Scientist: The target is the THUMP domain of a probable tRNA sulfurtransferase from Moorella thermoacetica.

Target sequence: EAVARRLQRVFGIVSMSPVATAPLELEAIKKAALAVLKDSPGSTFKVQAQRPNKRFPLTSPEVNQELGAYLLTHSQGQRVDVHHPDRVIHVEIRDEGAYIYSRI

Starting minibinder: SISLRFHIRGGYSIVVFVRKDKSPKTNGFIARLPFLKKGQGKPLGIVELSDLREIEDAIRKFLYKILPKKDAEAFVKVIMEFVRNAVEELRNQ

Structure prediction before any mutation:
């Protein structure tokens, strides 16, 4: 995208991602993650959860596993690739809610 | 709503959510901007604003704290381009 290329010419800029939000409930987070996956190009993915809100009842690995399974069973032609995914589905579990976005 | 998360060095992020608003006091939109740091569950701050100049000033104030001023100004321009485009897109819906 032209905006991303301009950012790459300026030191200190890393990336930009559209963001979905969800309440702190696993099923809502799954649905938001699926929407993000479907909107992003590619056939492979990796889920990467971060839990700055440590009160969430699943650990980051448990969130990765639950979301990875959900995305595989609710999409077509997608595969997990933990080393070289076409995109990473990031899930940030914060105090006010979950933010879900894709990075290439 | 139209949104974009801007990742910045040092684990900082600005998320920009722009939505339509029906209130006569907002020029047809509200922008919500969480300012975030990796590893912190609470945002460093959240602002909700409906004036492009106020939005730009809030972004600049945050970025001046974490980037050299030249880089911060370039980043402000890119973020504000997104905000203006998002507002225009919402008006066409």
């Amino acid at each position: 995208e032209a905006v991303a290329r301009r950012l790459q010419r300026v030191f200190g800029i890393v990336s930009m991602s559209p963001v979905a939000t969800a309440p702190l409930e696993l099923e809502a987070i799954k649905k938001a993650a699926l929407a993000v996956l479907k909107d992003s190009p590619g056939s492979t993915f990796k889920v990467q959860a971060q839990r700055p809100n440590k009160r969430f009842p699943l650990t980051s690995p448990e969130v990765n596993q639950e979301l990875g399974a959900y995305l595989l069973t609710h999409s077509q032609g997608q595969r997990v690739d933990v080393h070289h995914p076409d995109r990473v589905i990031h899930v940030e579990i914060r105090d006010e809610g979950a933010y879900i976005y894709s990075r290439i | 709503s139209i949104s974009l998360r801007f990742h910045i060095r040092g684990g900082y992020s600005i998320v920009v959510f722009v939505r339509k608003d029906k209130s006569p006091k907002t020029n047809g939109f509200i922008a919500r901007l969480p300012f975030l740091k990796k590893g912190q569950g609470k945002p460093l701050g959240i602002v909700e604003l409906s004036d492009l100049r106020e939005i730009e000033d809030a972004i600049r104030k945050f970025l001046y704290k974490i980037l050299p001023k030249k880089d911060a100004e370039a980043f402000v321009k890119v973020i504000m381009e997104f905000v203006r485009n998002a507002v225009e897109e919402l008006r066409n819906q």

Colleague: The structures and binding effects here are model predictions, so experiments might show something different.

Scientist: The first round makes the binder substitution H7I. I claim it binds better than the start. Agree or disagree?

Colleague: Disagree; it's predicted to bind worse. Binder His7, in the first strand, pairs its backbone with target Val14 and Ser15 and rests against Tyr101 and Arg103. The variant has no reliable pose, but isoleucine may suit this partly polar patch poorly.

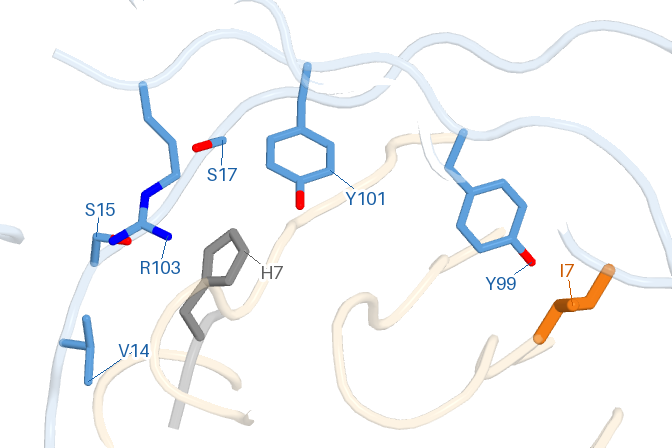
H7I overlaid on the earlier pose, with the old side chain gray, the new orange, and target residues including Ser15, Tyr101 and Arg103 blue. Throughout, dashed lines are the polar contacts of just the one model drawn; some don't hold up in repeat predictions, and the text doesn't count them.

Scientist: What do L4P, F6E and P43I do to binding?

Colleague: They weaken predicted binding and leave the pose uncertain. Binder Leu4 and Phe6 originally touch target Met16, while binder Pro43 meets target Glu96. Proline could disrupt the first strand, and glutamate puts charge beside a nonpolar residue.

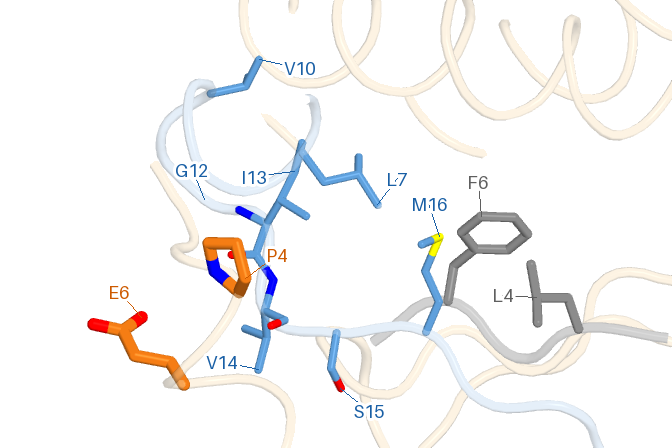
L4P and F6E overlaid on the earlier pose near target Ile13 and Met16.

Scientist: Might L4H, I8M and L36W make it bind more poorly?

Colleague: Yes, poorer binding is expected. Beforehand, binder Leu4 lies along target Met16 to Pro18, binder Ile8 grazes target Val14, and binder Leu36 meets target Arg94 and Tyr99. Without a dependable new pose, the cause is unclear.

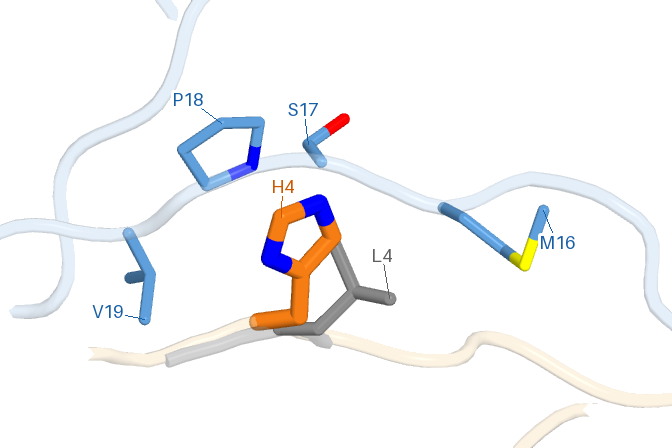
L4H beside target Met16, Ser17 and Pro18.

Scientist: I claim F75A beats the incumbent, still our starting design. Agree?

Colleague: Agreed; it's predicted to bind far better and becomes the incumbent. Phe75, in the binder's second helix, touches target Leu7 and Ile13; alanine keeps only Ile13. The helix also loses a salt bridge to target Arg6, but binder Ile8, Phe17 and Leu67 gain contacts with target Ile13, Tyr99 and Gly12, respectively. Removing the ring probably lets the binder settle better.

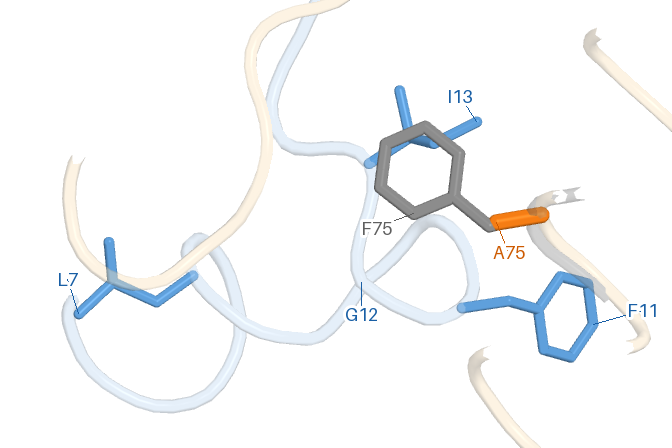
F75A near target Leu7 and Ile13.

Scientist: What happens with L4N, I8L, A74L and I79V?

Colleague: Predicted binding weakens sharply. Binder position 4 trades packing against target Met16 and Pro18 for a hydrogen bond to Ser17's backbone. Binder Leu8 retains target Ile13, but the helix substitutions loosen contact with target Phe11 and Ile13. Lost nonpolar packing may be responsible.

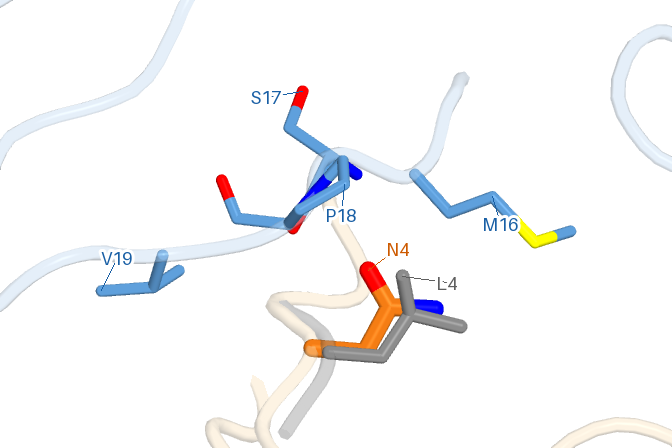
L4N beside target Met16, Ser17 and Pro18.

Scientist: Should we expect poorer binding from L36G, L67E and A74E?

Colleague: Yes, far poorer in the prediction, with no trustworthy pose. Glycine removes the binder side chain lying against target Arg94 and Tyr99. The glutamates introduce charge where the binder meets target Gly12 and Phe11, which could be costly to bury.

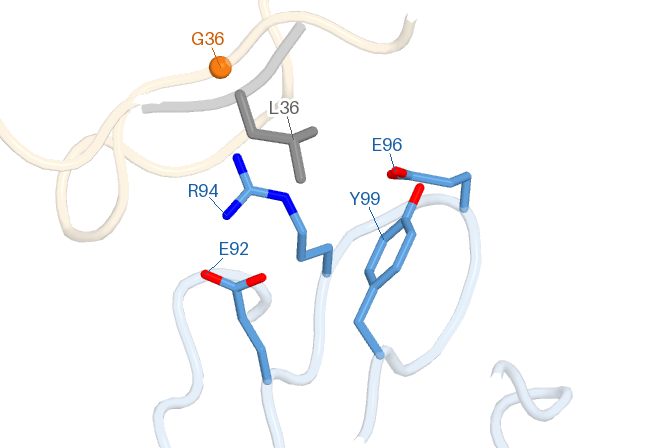
L36G overlaid on the earlier pose near target Arg94 and Tyr99.

Scientist: My claim this round is that L4M improves on the incumbent. Agree or disagree?

Colleague: Disagree; it's predicted to be about equal, so leucine stays. Methionine keeps target Met16 and Pro18 and adds Ser17, while binder His7 loses contact with target Met16 and Ser17. Either hydrophobic side chain seems adequate.

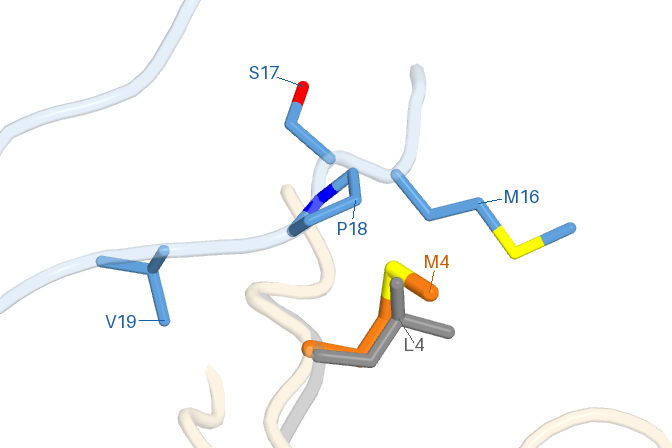
L4M beside target Met16, Ser17 and Pro18.

Scientist: What do R5I, F6M and D71W do?

Colleague: They strengthen predicted binding, and all carry forward. Binder Ile5 gives up arginine's salt bridge to target Glu92 but keeps the backbone pairing with Ser17 and packing against Val19 and Tyr101. Binder Met6 reaches target Ile13 as well as Met16, and binder Trp71 stays against target Phe11. Binder His7 gains hydrogen bonds to target Ser15, Glu92 and Tyr101. That network may help, though no substitution can be credited alone.

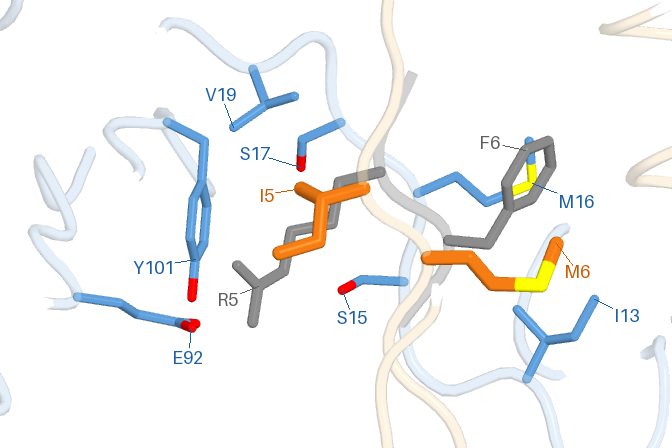
R5I and F6M near target Ile13, Met16, Glu92 and Tyr101.

Scientist: Might L4K, I5K and F17W bind more poorly?

Colleague: Yes, much poorer binding is expected, and the placement is uncertain. The lysines put charge where the binder's first strand covers target Met16, Val19 and Tyr101. Tryptophan, in the second strand, might crowd target Thr21 and Tyr99, which phenylalanine touches.

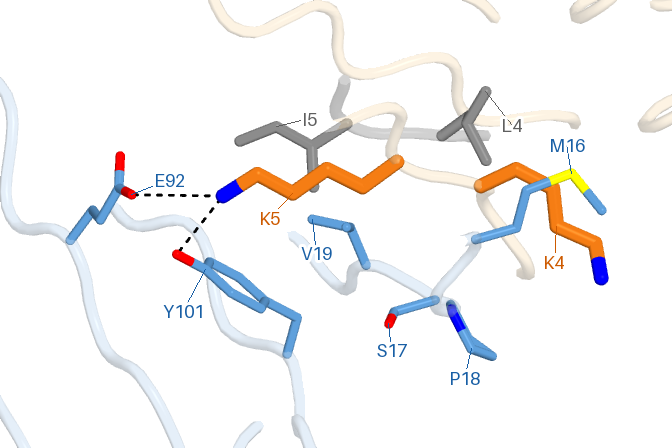
I5K and L4K near target Met16, Val19 and Tyr101.

Scientist: Suppose I claim K37A, K38G and A75R make a better binder. Agree?

Colleague: Disagree; predicted binding is far worse. Binder positions 37 and 38 meet target Arg94 as before, but binder Arg75 loses alanine's contact with target Ile13. Hydrogen bonds from binder His7 to target Glu92 and binder Arg9 to target Gly12 also vanish. A long, charged residue probably fits badly at 75.

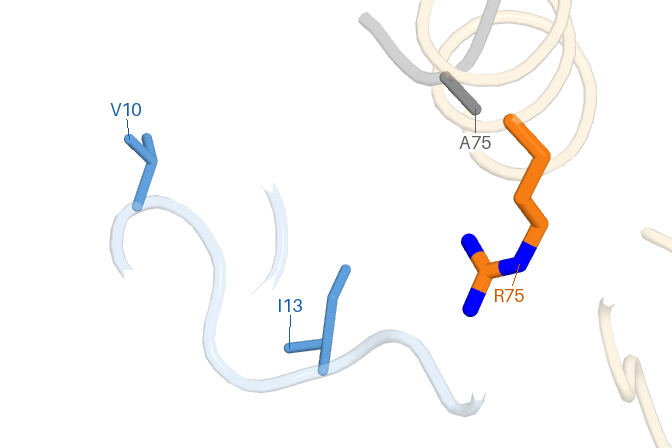
A75R near target Val10 and Ile13.

Scientist: How do K37G, K42E, L67E and A75G affect binding?

Colleague: They greatly weaken it in the prediction. Binder Gly37 loses the backbone hydrogen bond to target Arg94, and binder Glu42 brings like charge beside target Asp95. Binder Gly75 only brushes target Ile13, suggesting alanine's methyl is useful, while position 67 remains marginal.

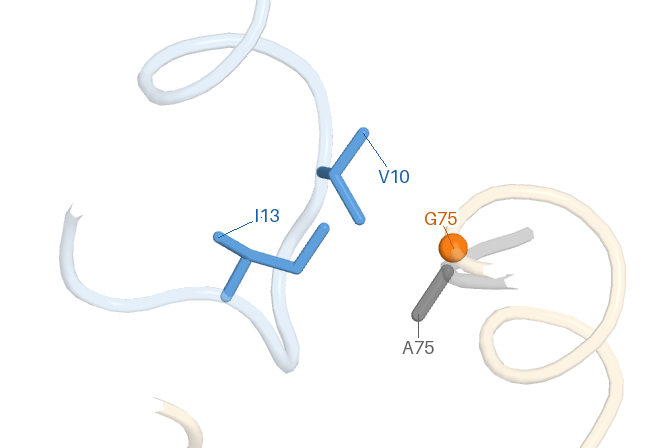
A75G near target Val10 and Ile13.

Scientist: Might I8L, G41K and W71Q give poorer binding?

Colleague: Yes, that's the prediction. Binder Leu8 gains target Ile13, and binder Gln71 keeps target Phe11. Lys41, in a binder loop, adds packing against target Pro52 and Asn53 but approaches positively charged Arg55. Repulsion, plus hydrogen bonds lost from binder His7 and Lys42, may outweigh the gains.

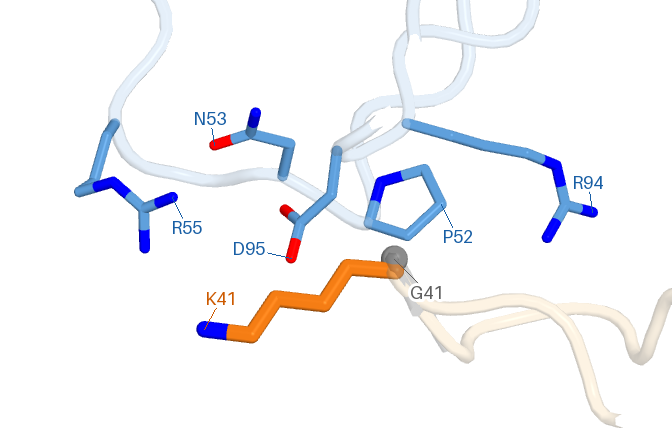
G41K near target Pro52, Asn53, Arg55 and Asp95.

Scientist: I claim L36G, K37G, K42R and L67R beat the incumbent. Agree or disagree?

Colleague: Disagree; modelled binding is far worse. The binder's third strand largely lets go of target Arg94 and Tyr99, and binder Gln40 loses its bond to that arginine. Binder Arg42 still bonds to target Asp95, while binder Arg67 finds no lasting partner. Adjacent glycines may loosen the strand.

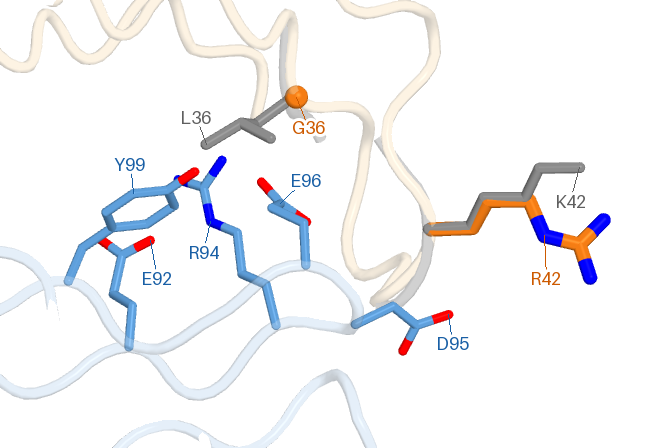
L36G and K42R near target Arg94, Asp95 and Tyr99.

Scientist: What do I5M, M6Y and R9D do to binding?

Colleague: They weaken predicted binding severely. In the incumbent, binder Ile5 and Met6 cover target Ile13, Met16, Val19 and Tyr101, and binder Arg9 pairs its backbone with target Gly12. The variant can't be placed reliably, so contacts identify no culprit.

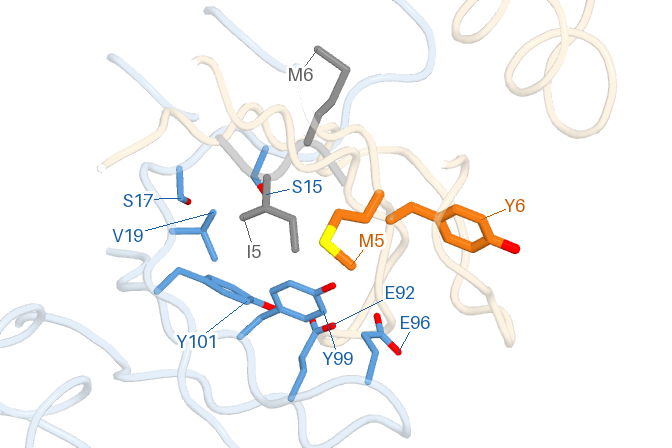
I5M and M6Y overlaid on the earlier pose near target Ser17, Val19 and Tyr101.

Scientist: Would you expect poorer binding with I5V, V15L and K42L?

Colleague: Yes, far poorer binding is predicted, again without a settled pose. Valine shortens the binder side chain against target Val19 and Tyr101, binder Leu15 enlarges one against target Tyr99, and binder Leu42 removes positive charge near target Asp95. Any could disturb the fit.

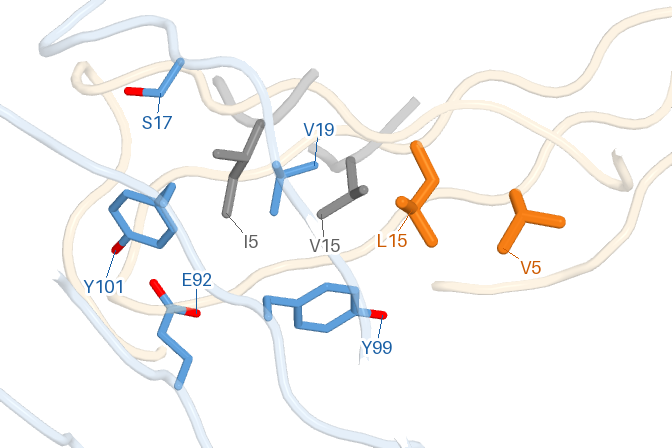
I5V and V15L overlaid on the earlier pose near target Val19, Tyr99 and Tyr101.

Scientist: This round's claim is that W71D binds better. Agree?

Colleague: Disagree; predicted binding is about equal, so tryptophan stays. Both residues touch target Phe11 from the binder's second helix. This suggests that the earlier gain involving D71W comes from R5I, F6M or both.

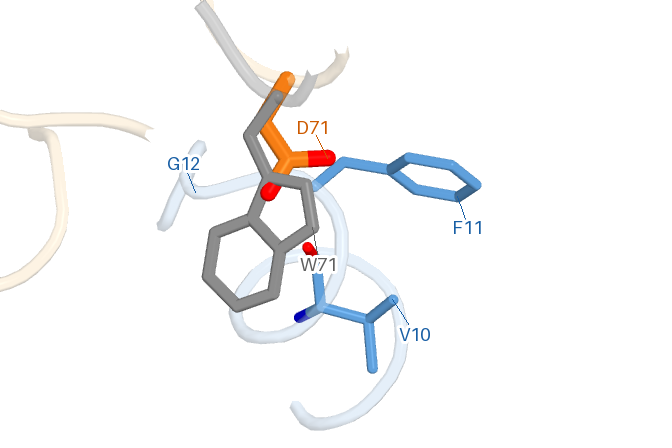
W71D beside target Phe11.

Scientist: What is the effect of L4M, M6Y, F17V and W71D?

Colleague: They strengthen predicted binding, giving a new incumbent. Binder Met4 touches target Ser17 and Pro18, binder Tyr6 keeps target Ile13 and Met16, and binder Val17 withdraws from target Tyr99. Binder Ser3 now pairs backbones with target Val19, and binder Ile8 packs against target Ile13. L4M and W71D each change little alone, so M6Y or F17V may matter, or the combination.

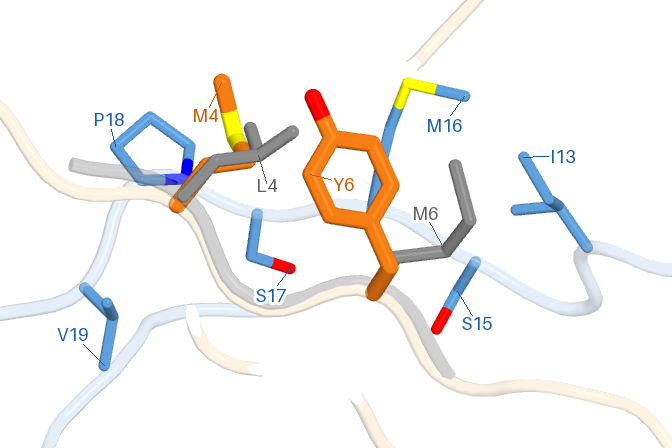
L4M and M6Y near target Ile13, Met16, Ser17 and Pro18.

Scientist: Might K38R bind more poorly?

Colleague: No; binding is expected to be similar, and lysine stays. Either residue in this binder loop only skims target Arg94 and carries the same charge.

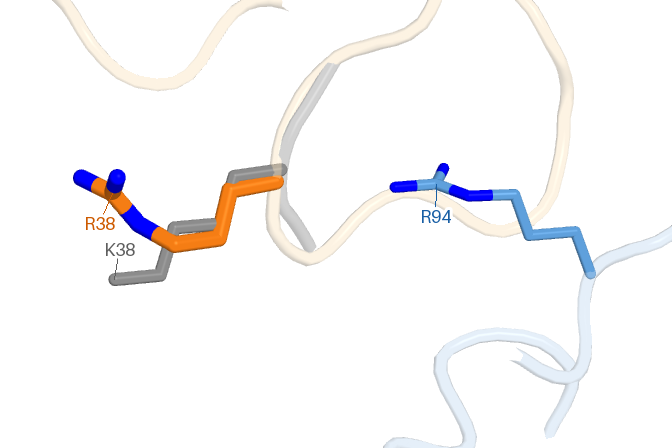
K38R near target Arg94.

Scientist: I claim K37D, Q40M, G41D and A75Y improve binding. Agree or disagree?

Colleague: Disagree; it's predicted to be worse. Binder positions 37 and 40 keep their backbone bonds to target Arg94. Binder Asp41 gains a salt bridge to target Arg55 but sits near negatively charged Asp95. Binder Tyr75 hydrogen-bonds to the target backbone, yet binder Ile8 and Leu67 lose target Ile13 and Gly12. Those contacts first appear with F75A, so bulk may again be interfering.

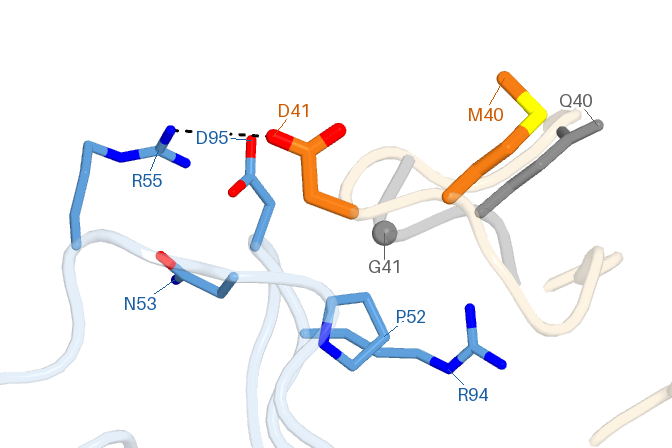
G41D and Q40M near target Arg55, Arg94 and Asp95.

Scientist: Which design is best overall?

Colleague: The one carrying L4M, R5I, F6Y, F17V and F75A relative to the start. It's predicted to bind far better than the start, with a confidently modelled interface.

Its sequence: SISMIYHIRGGYSIVVVVRKDKSPKTNGFIARLPFLKKGQGKPLGIVELSDLREIEDAIRKFLYKILPKKDAEAAVKVIMEFVRNAVEELRNQ

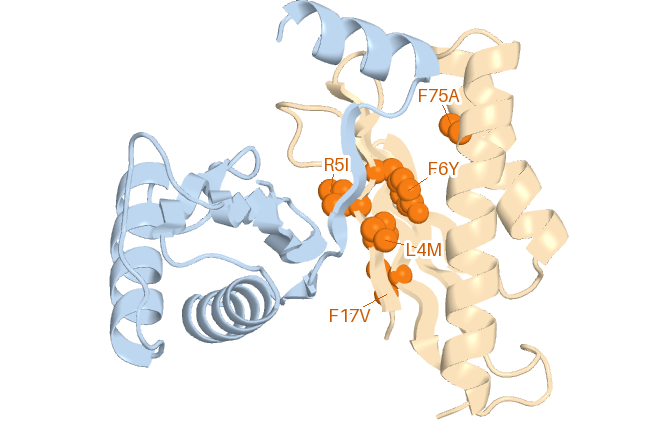
The whole final complex, with the target pale blue, the binder pale orange and side chains differing from the start as orange spheres.

Scientist: So what does this target want from a binder?

Colleague: The predictions favor backbone pairing between binder positions 3 to 9 and target Gly12 to Val19. On the binder, they favor leucine or methionine at 4, isoleucine at 5, tyrosine or methionine at 6, and a hydrogen-bonding histidine at 7. Alanine at binder position 75, against target Ile13, is the clearest single gain. Binder Leu36 covers target Arg94 and Tyr99, while the backbone that follows it bonds to target Arg94 and Asp95. Binder positions 38 and 71 tolerate the single swaps tried.

The predictions disfavor bulk at 75, proline or charge at 4 to 6, glycine at 36, 37 or 75, and charge at 41. Most of those warnings come from combined substitutions, so each individual effect remains an inference.